# Substitutions in a Nanobody Against the Pyocin Activator Protein PrtN

The target is the pyocin activator protein PrtN, phage related, from Neisseriales; the sequence shown may be one domain of it. Residues in both chains are numbered sequentially.

Target sequence: MSRTAFLLMAQYEKPLIPLESAAADFLGISARLAKERAAAGTLPFPTMRLADSQKAPRLVHVDDLAKWIDETREDARKQWERSQV

Starting nanobody, the first incumbent: EVQLVESGGGLVQAGDSLRLSCTASGRIWSSSLVAWFRQAPGKEREFVSVIRWVTGYIDYADSVRGRFSISADSAKNTVYLQMNSLKPEDTAVYYCAVSGPRMPEDLYDPSEYDHWGQGTQVTVSS

Co-folded model of the target and the binder:
């Protein structure tokens, strides 16, 4: 478990985050767009349902969300470093 | 920094197959998109196919759907484009491109891709 995953669990108090919460908090997109992107497979992290039903909520595991956050942070740091010299 | 090298281009006859390879020398982010674009003489670069590195999302331009197949081998840091039933209009320089890890607004737009290879020529004679 990464430090970011630990902090995400501290924030959400669970290992699985509802997609609409993660989308609002980290992507700034509506729940509708988030569901469309999840169905199309175009989100930058995987999602899942725990039941075989279209009514089951889509969820994001903190490890997957943390991996995306950490990689985005590393990429942004590299871009920022290039702009400083 | 990621550097990309395409290979596998050549001169073929209409109806033939070719397999292009794109090998990266460096880290590709797990959420990155790897795409093929092509550019015919006097034309703008156009989208061909895309794969998301880890999750396996795949898409194709309508003009190649059903004929081309994209795949990845993460152990070899390589993306492949299998091109079947080639047509003269497929003649172009084919470029491999890699995006950053952020969610793209338009995955079909070349501006979403941070790193590009030098290209490999594919020529399809009738």
């Amino acid at each position: 478990m990464s430090r970011t995953a630990f902090l995400l669990m501290a924030q959400y108090e669970k290992p699985l985050i509802p997609l609409e919460s993660a989308a609002a908090d980290f992507l700034g997109i509506s729940a509708r767009l988030a569901k469309e992107r999840a169905a199309a497979g175009t989100l930058p992290f995987p999602t899942m349902r725990l039941a075989d039903s279209q009514k089951a909520p889509r969820l994001v595991h903190v490890d997957d969300l943390a991996k995306w956050i950490d990689e985005t942070r590393e990429d942004a740091r590299k871009q920022w470093e290039r702009s400083q010299v | 920094e990621v550097q990309l090298v395409e290979s596998g281009g050549g001169l073929v006859q209409a109806g033939d197959s070719l397999r292009l390879s794109c090998t990266a020398s460096g880290r590709i982010w797990s959420s990155s998109l790897v795409a093929w674009f092509r550019q015919a003489p006097g034309k703008e670069r156009e989208f061909v196919s895309v794969i998301r590195w880890v999750t396996g999302y795949i898409d194709y331009a309508d003009s190649v759907r059903g004929r081309f197949s994209i795949s990845a081998d993460s152990a070899k840091n390589t993306v492949y484009l299998q091109m079947n039933s080639l047509k003269p209009e497929d003649t172009a320089v084919y470029y491999c491109a890699v995006s950053g890890p952020r969610m793209p607004e338009d995955l079909y737009d070349p501006s979403e891709y941070d790193h590009w290879g030098q290209g490999t020529q594919v020529t399809v004679s009738s």

No binding measurement informs anything below: the structures and the effects on binding are all computed.

## 1. Mutant S31R, L107T

Predicted binding affinity following S31R and L107T turns out far lower, so the starting design remains the incumbent. Binder Ser31 lies in CDR1, where it rests against Pro44 in a loop of the target. Binder Leu107, in CDR3, makes only marginal contact with target Thr42. The model gives no trustworthy placement for Arg31 or Thr107, so their new contacts cannot be read. One inference is that Arg, much longer than Ser and charged, is poorly accommodated beside Pro44. The pairing leaves the share of L107T open.

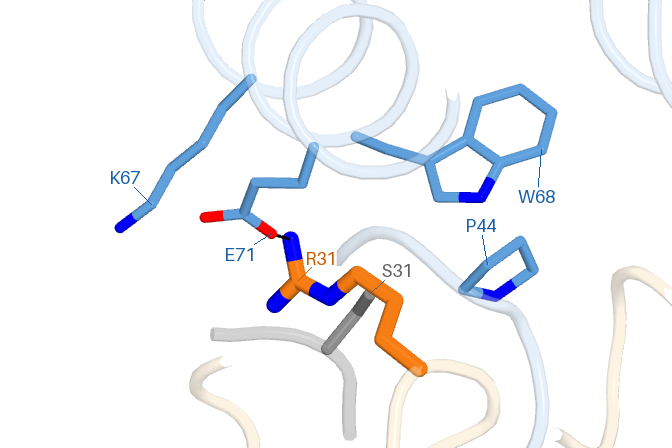
Close-up of S31R, with the old side chain in gray, the new one in orange and target residues Pro44, Lys67, Trp68 and Glu71 in blue. In every panel, a dashed line is a polar contact in that particular model; some don't hold up in repeat predictions, and the text doesn't count them.

## 2. Mutant R27Y, R102D

In the R27Y, R102D variant, the predicted bond with the target is far weaker than in the incumbent, which is kept. Binder Arg27, in CDR1, forms salt bridges with Glu71 and Glu74 on a target helix. Binder Arg102, in CDR3, only grazes target Trp68. Where Tyr27 and Asp102 end up is not reliably modelled. Tyr carries no positive charge to pair with the two glutamates, which probably contributes to the drop. R102D also swaps a positive charge for a negative one, and the two effects cannot be separated here.

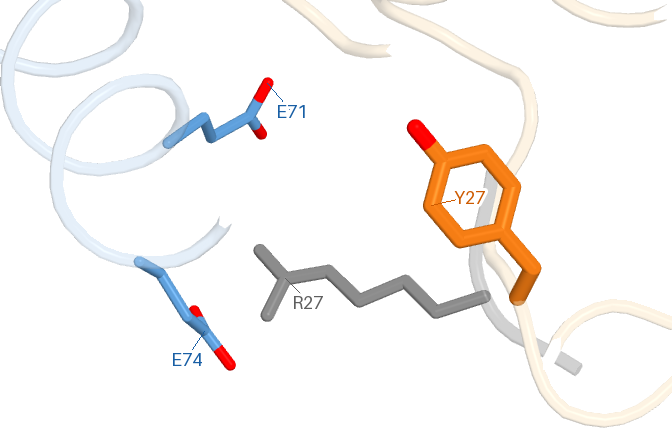
Close-up of R27Y, laid onto the earlier design's pose, with target residues Glu71 and Glu74.

## 3. Mutant R102K, M103F

Together, R102K and M103F appear detrimental to binding in the prediction, by a plain margin, and the incumbent stands. Binder Met103 sits in CDR3 and lies against target Leu27, Ile29, Arg37 and Pro44, a largely nonpolar patch with one charged residue. Its neighbor Arg102 has only a slight contact with Trp68, and Lys keeps the positive charge there. The mutant's own contacts are too uncertain to describe. Possibly the stiff ring of Phe follows this patch less well than the flexible chain of Met, though R102K may also play a part.

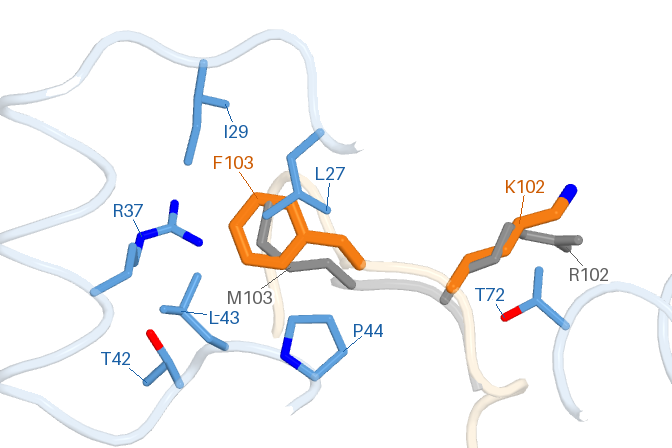
Close-up of M103F and R102K, with target residues Leu27, Ile29, Arg37, Thr42, Leu43, Pro44 and Thr72.

## 4. Mutant S31W, T55I

If S31W and T55I are applied to the binder, binding is predicted to go down sharply; the incumbent is unchanged. Ser31 in CDR1 is the small residue beside target Pro44. Thr55, in CDR2, lies at the edge of the interface, with a faint contact to target Pro46. No dependable pose shows what Trp31 and Ile55 touch. Trp offers far more nonpolar surface than Ser, but its bulk may be too great for the space near Pro44. What T55I does by itself remains unknown.

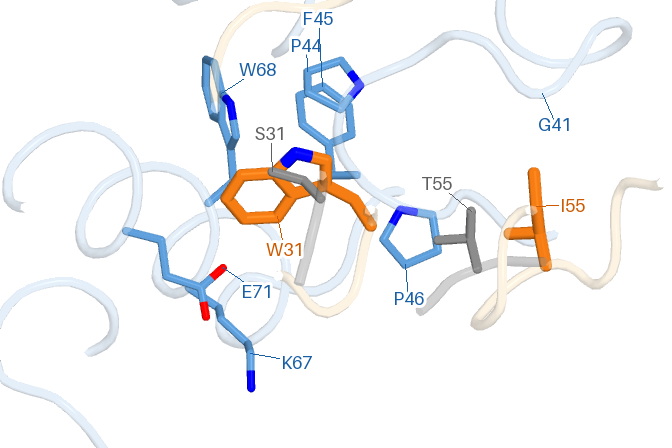
Close-up of S31W and T55I, with target residues Gly41, Pro44, Phe45, Pro46, Lys67, Trp68 and Glu71.

## 5. Mutant S31K, P101Y

Given S31K and P101Y, the model would expect binding that is greatly diminished, and the incumbent is retained. Besides Ser31 at Pro44, this mutant alters binder Pro101 in CDR3. That residue's backbone hydrogen-bonds to target Trp68, while its side chain lies against Thr72 and Asp75. The model does not say with confidence which of these contacts survive. Lys, like the other replacements tried at position 31, is much larger than Ser, so crowding is a plausible reason. P101Y disturbs a second contact site and could matter as much.

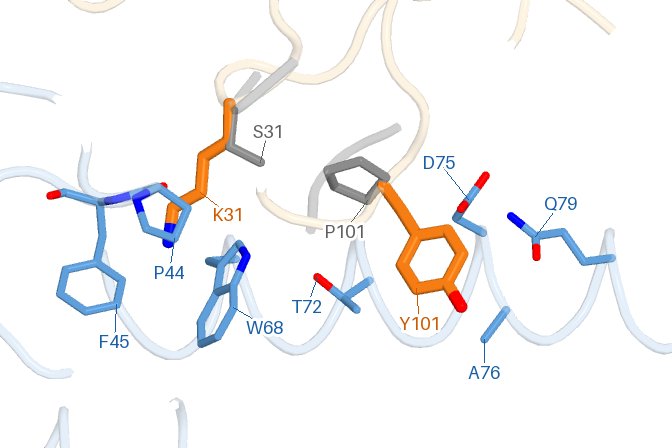
Close-up of P101Y and S31K, laid onto the earlier design's pose, with target residues Pro44, Phe45, Trp68, Thr72, Asp75, Ala76 and Gln79.

## 6. Mutant W29R, R52I

Predicted binding affinity following W29R and R52I turns out far lower, leaving the incumbent in place. Binder Trp29, in CDR1, covers Glu71, Glu74 and Asp75 on the target helix and hydrogen-bonds to Asp75. Binder Arg52, in CDR2, uses its side chain to hydrogen-bond to the backbone of target Thr42 and Leu43. The mutant's contacts cannot be resolved. Arg29 has a charge that should suit an acidic surface, so the loss of the broad aromatic side chain may be what hurts. Ile52 cannot form the hydrogen bonds of Arg52, and its contribution is not isolated.

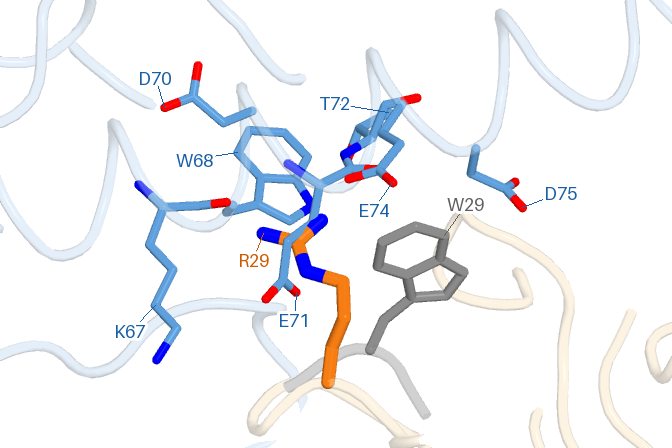
Close-up of W29R, laid onto the earlier design's pose, with target residues Lys67, Trp68, Asp70, Glu71, Thr72, Glu74 and Asp75.

## 7. Mutant S31W, Y57H

In the S31W, Y57H variant, the predicted bond with the target is far weaker than in the incumbent, which carries on. S31W places the same large ring system near Pro44 as before, this time with a different partner. Binder Tyr57, in CDR2, lies against target Ala40, Gly41 and Thr42, where a helix gives way to a loop. No firm placement is available for Trp31 or His57. The ring of His is smaller and more polar than that of Tyr, and so is likely to cover this surface less well. Either substitution could account for the drop.

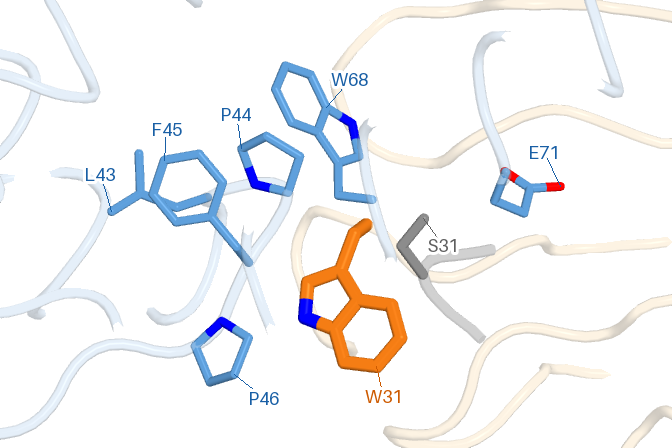
Close-up of S31W, with target residues Leu43, Pro44, Phe45, Pro46, Trp68 and Glu71.

## 8. Mutant W29S, M103L

The pair W29S and M103L appears strongly detrimental to binding in the prediction, and the incumbent holds. Two contact residues change together: Trp29 on the acidic helix and Met103 on the patch formed by Leu27, Ile29, Arg37 and Pro44. The model leaves the new contacts of Ser29 and Leu103 undefined. Ser is far smaller than Trp and has no aromatic surface, so much of the cover over Glu71, Glu74 and Asp75 is probably lost. Leu stays nonpolar but is shorter than Met, and its effect cannot be judged separately.

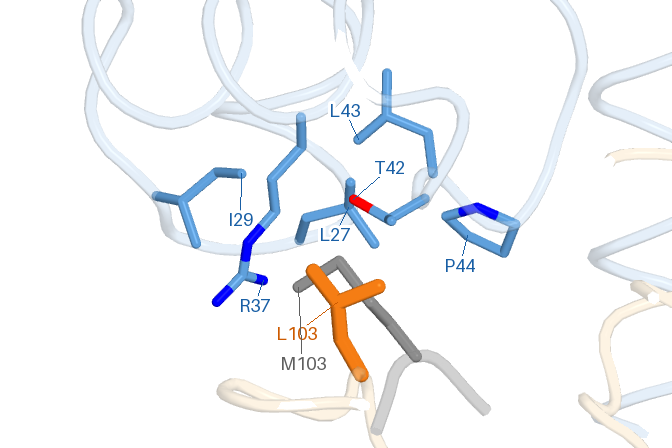
Close-up of M103L, with target residues Leu27, Ile29, Arg37, Thr42, Leu43 and Pro44.

## 9. Mutant R27Y, R102N

If R27Y and R102N are applied to the binder, binding is predicted to go down sharply, and the incumbent does not change. R27Y removes the positive charge that faces target Glu71 and Glu74. At the lightly engaged position 102, near Trp68, Asn is neutral, whereas the Asp tried earlier is negative. Once more the mutant lacks a reliable pose. The loss of attraction between Arg27 and the glutamates is a reasonable explanation. Because Arg102 is also replaced, the result does not prove it.

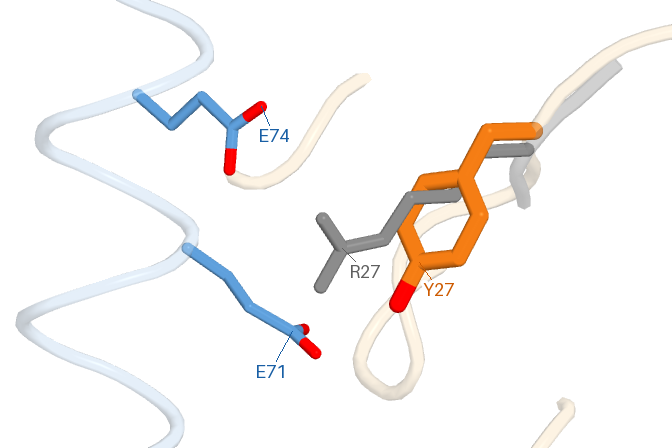
Close-up of R27Y, laid onto the earlier design's pose, with target residues Glu71 and Glu74.

## 10. Mutant R52T, P101S

Given R52T and P101S, the model would expect binding that is greatly diminished; the incumbent stays. Arg52 provides side-chain hydrogen bonds to the backbone of target Thr42 and Leu43. Pro101 contributes a backbone hydrogen bond to Trp68 and contact with Thr72 and Asp75. Thr is shorter than Arg and uncharged, while Ser is more polar than Pro. With no well-defined contacts for either new residue, the structure does not show which change matters more, or why the drop is so large.

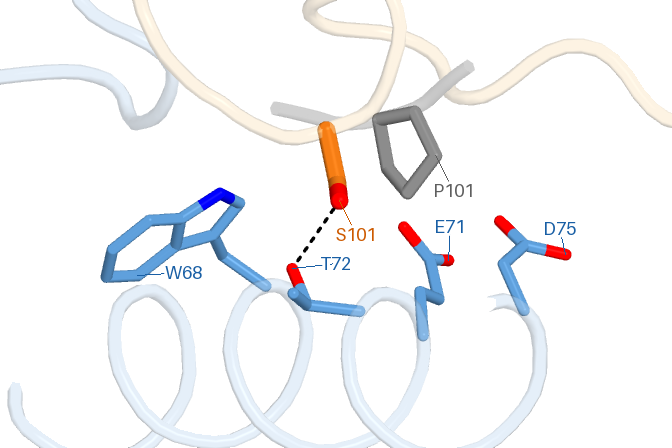
Close-up of P101S, with target residues Trp68, Glu71, Thr72 and Asp75.

## 11. Mutant Y57H, G100Q

Predicted binding affinity following Y57H and G100Q turns out far lower, and the incumbent is kept. Tyr57 is the CDR2 residue lying over target Ala40, Gly41 and Thr42. Binder Gly100, in CDR3, comes only lightly against target Asp75, and Gln adds a polar side chain where there was none. The altered interface cannot be described with confidence. The reduced aromatic surface of His is again a likely factor at position 57, but G100Q may also disturb the loop.

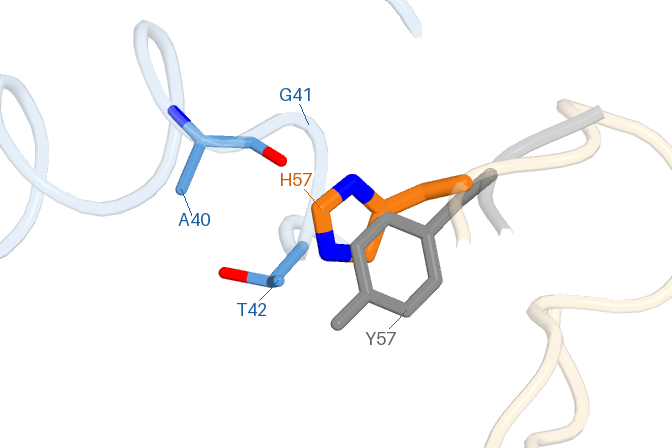
Close-up of Y57H, with target residues Ala40, Gly41 and Thr42.

## 12. Mutant R52G, P104L

In the R52G, P104L variant, the predicted bond with the target is stronger than in the incumbent, so this mutant becomes the new incumbent. Gly52 has no side chain to replace the hydrogen bonds of Arg52 to Thr42 and Leu43, and it settles into no lasting contact. In CDR3, Pro104 has a glancing contact with target Arg37, whereas Leu104 makes a backbone hydrogen bond to it. The backbone of binder Glu105 gains one to Arg37 as well, and Leu107 now lies against Thr42. Trp29 loses its hydrogen bond to Asp75. The new CDR3 contacts may outweigh these losses, but the pair is not separated.

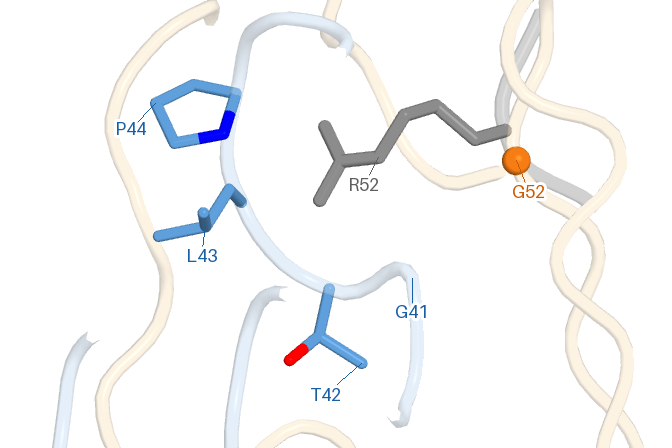
Close-up of R52G, with target residues Gly41, Thr42, Leu43 and Pro44.

## 13. Mutant W29S, D114Q

The pair W29S and D114Q appears strongly detrimental to binding in the prediction, and the incumbent from the previous mutant remains. Here the contacts can be read. Trp29 covers Glu71, Glu74 and Asp75, while Ser29 keeps only a marginal touch on Glu71. Binder Asp114, in CDR3, is a negative charge close to negatively charged Asp75; Gln114 removes that clash and hydrogen-bonds to Asp75. Arg27 also loses its salt bridge with Glu74. The local gain at position 114 apparently does not make up for the lost aromatic cover at position 29.

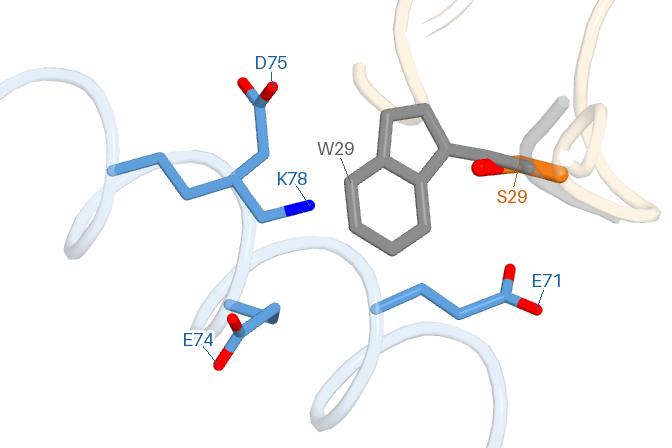
Close-up of W29S, with target residues Glu71, Glu74, Asp75 and Lys78.

## 14. Mutant T55Y, Y57F

If T55Y and Y57F are applied to the binder, binding is predicted to go up, and this mutant is carried forward as the incumbent. Both positions are in CDR2. Thr55 has only a slight contact with target Gly41, whereas Tyr55 lies against Pro46. Phe57 keeps the contacts of Tyr57 with Ala40, Gly41 and Thr42, without the polar hydroxyl. Trp29 regains its hydrogen bond to Asp75. The added aromatic surface at position 55 is a plausible source of the gain, though Y57F may share in it.

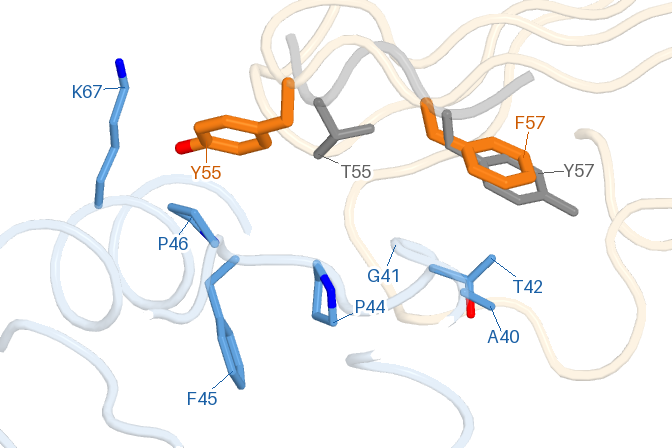
Close-up of Y57F and T55Y, with target residues Ala40, Gly41, Thr42, Pro44, Phe45, Pro46 and Lys67.

## 15. Mutant R27A, F57L

Given R27A and F57L, the model would expect binding that is greatly diminished, and the incumbent remains. Ala27 is small and neutral, so it cannot form the salt bridges of Arg27 with Glu71 and Glu74. Leu57 is nonpolar like Phe but lacks the aromatic ring that lies over Ala40, Gly41 and Thr42. The model offers no dependable view of the mutant's contacts. Loss of the charge pairing fits the earlier results at position 27, yet F57L could be responsible for part of the fall.

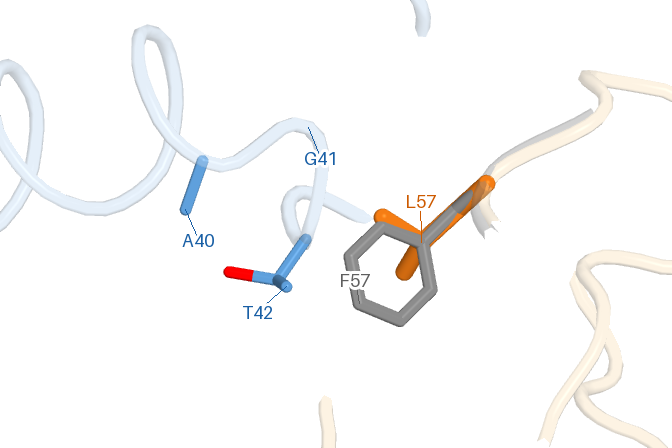
Close-up of F57L, laid onto the earlier design's pose, with target residues Ala40, Gly41 and Thr42.

## 16. Mutant Y55I, F57Y

Predicted binding affinity following Y55I and F57Y turns out far lower; the incumbent is retained. F57Y restores the starting residue, and Tyr57 touches the same three target residues as Phe57: Ala40, Gly41 and Thr42. Ile55 shifts its contact from Pro46 to Pro44 and Phe45. It remains nonpolar but loses the aromatic ring of Tyr55, which may weaken this edge of the interface. Even so, the listed contacts look similar in extent and do not explain so large a drop.

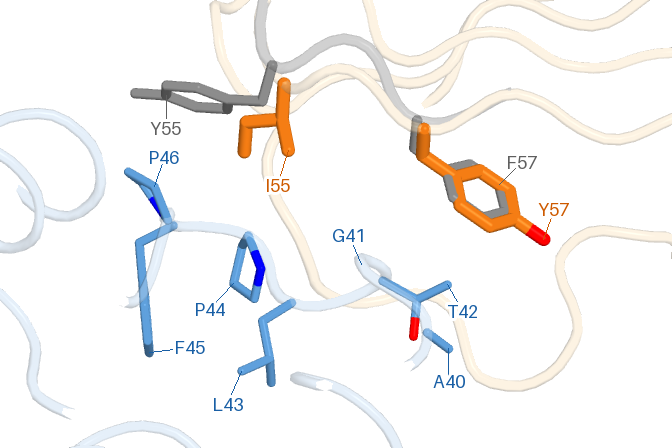
Close-up of F57Y and Y55I, with target residues Ala40, Gly41, Thr42, Leu43, Pro44, Phe45 and Pro46.

## 17. Mutant S30G, F57S

In the S30G, F57S variant, the predicted bond with the target is far weaker than in the incumbent, which is not replaced. Binder Ser30, in CDR1, hydrogen-bonds to target Lys67 and Glu71, and its backbone also bonds to Glu71. Gly30 keeps only the backbone bond. Ser57 hydrogen-bonds to the backbone of Gly41 but no longer covers Ala40 or Thr42. Ser31 gains hydrogen bonds to Glu71, and Pro101 gains contact with it. These gains apparently do not compensate, perhaps because small, polar Ser replaces a large aromatic surface at position 57.

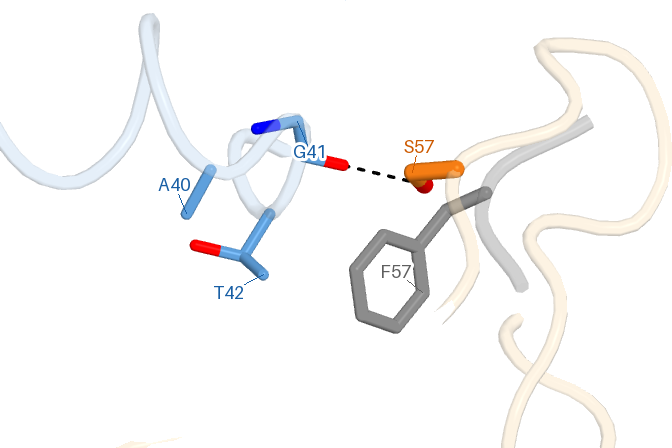
Close-up of F57S, with target residues Ala40, Gly41 and Thr42.

## The final design

The overall best is the mutant carrying R52G, P104L, T55Y and Y57F. It is predicted to bind far more strongly than the starting design, and its modelled interface is held with moderate confidence.

Final nanobody sequence: EVQLVESGGGLVQAGDSLRLSCTASGRIWSSSLVAWFRQAPGKEREFVSVIGWVYGFIDYADSVRGRFSISADSAKNTVYLQMNSLKPEDTAVYYCAVSGPRMLEDLYDPSEYDHWGQGTQVTVSS

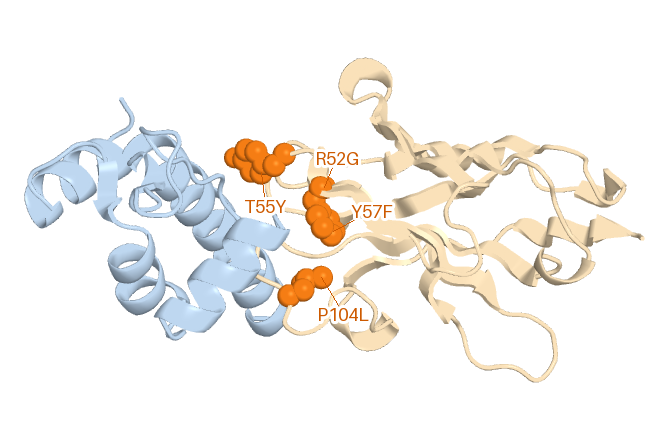
The whole final complex, with the target in pale blue, the binder in pale orange and the side chains that differ from the start as orange spheres.

## What this target wants from a binder

Every mutant changes two residues, so these lessons are what the predictions favor, not proven effects of single substitutions.

Against the acidic helix bearing Glu71, Glu74 and Asp75, the predictions favor a positive charge at binder position 27 and a broad aromatic residue at position 29. Tyr or Ala in place of Arg27, and Arg or Ser in place of Trp29, occur only in mutants with large predicted losses. Charge alone does not seem to replace Trp29.

Beside Pro44, position 31 is best left as small Ser; Arg, Lys and Trp all accompany large losses. Over Ala40, Gly41 and Thr42, position 57 favors a large aromatic ring. Phe is in the final design and Tyr makes the same contacts, while His, Leu and Ser all appear in much weaker mutants. Position 55 favors Tyr against Pro46, and Ile does poorly in both pairs that contain it.

In CDR3, Met103 suits the patch of Leu27, Ile29, Arg37 and Pro44 better than Phe or Leu appears to. Pro101 is also best kept, since Tyr and Ser both come with large losses. Leu104 goes with backbone hydrogen bonds to Arg37 from positions 104 and 105.

Arg52 seems dispensable when P104L is present, as Gly52 is part of an improved design; the losses alongside Ile52 and Thr52 may therefore belong to their partners. The evidence at positions 30, 100, 102, 107 and 114 is too entangled for a firm rule. The main things to avoid are giving up the charge at 27 or the aromatic cover at 29 and 57, and placing bulk at 31.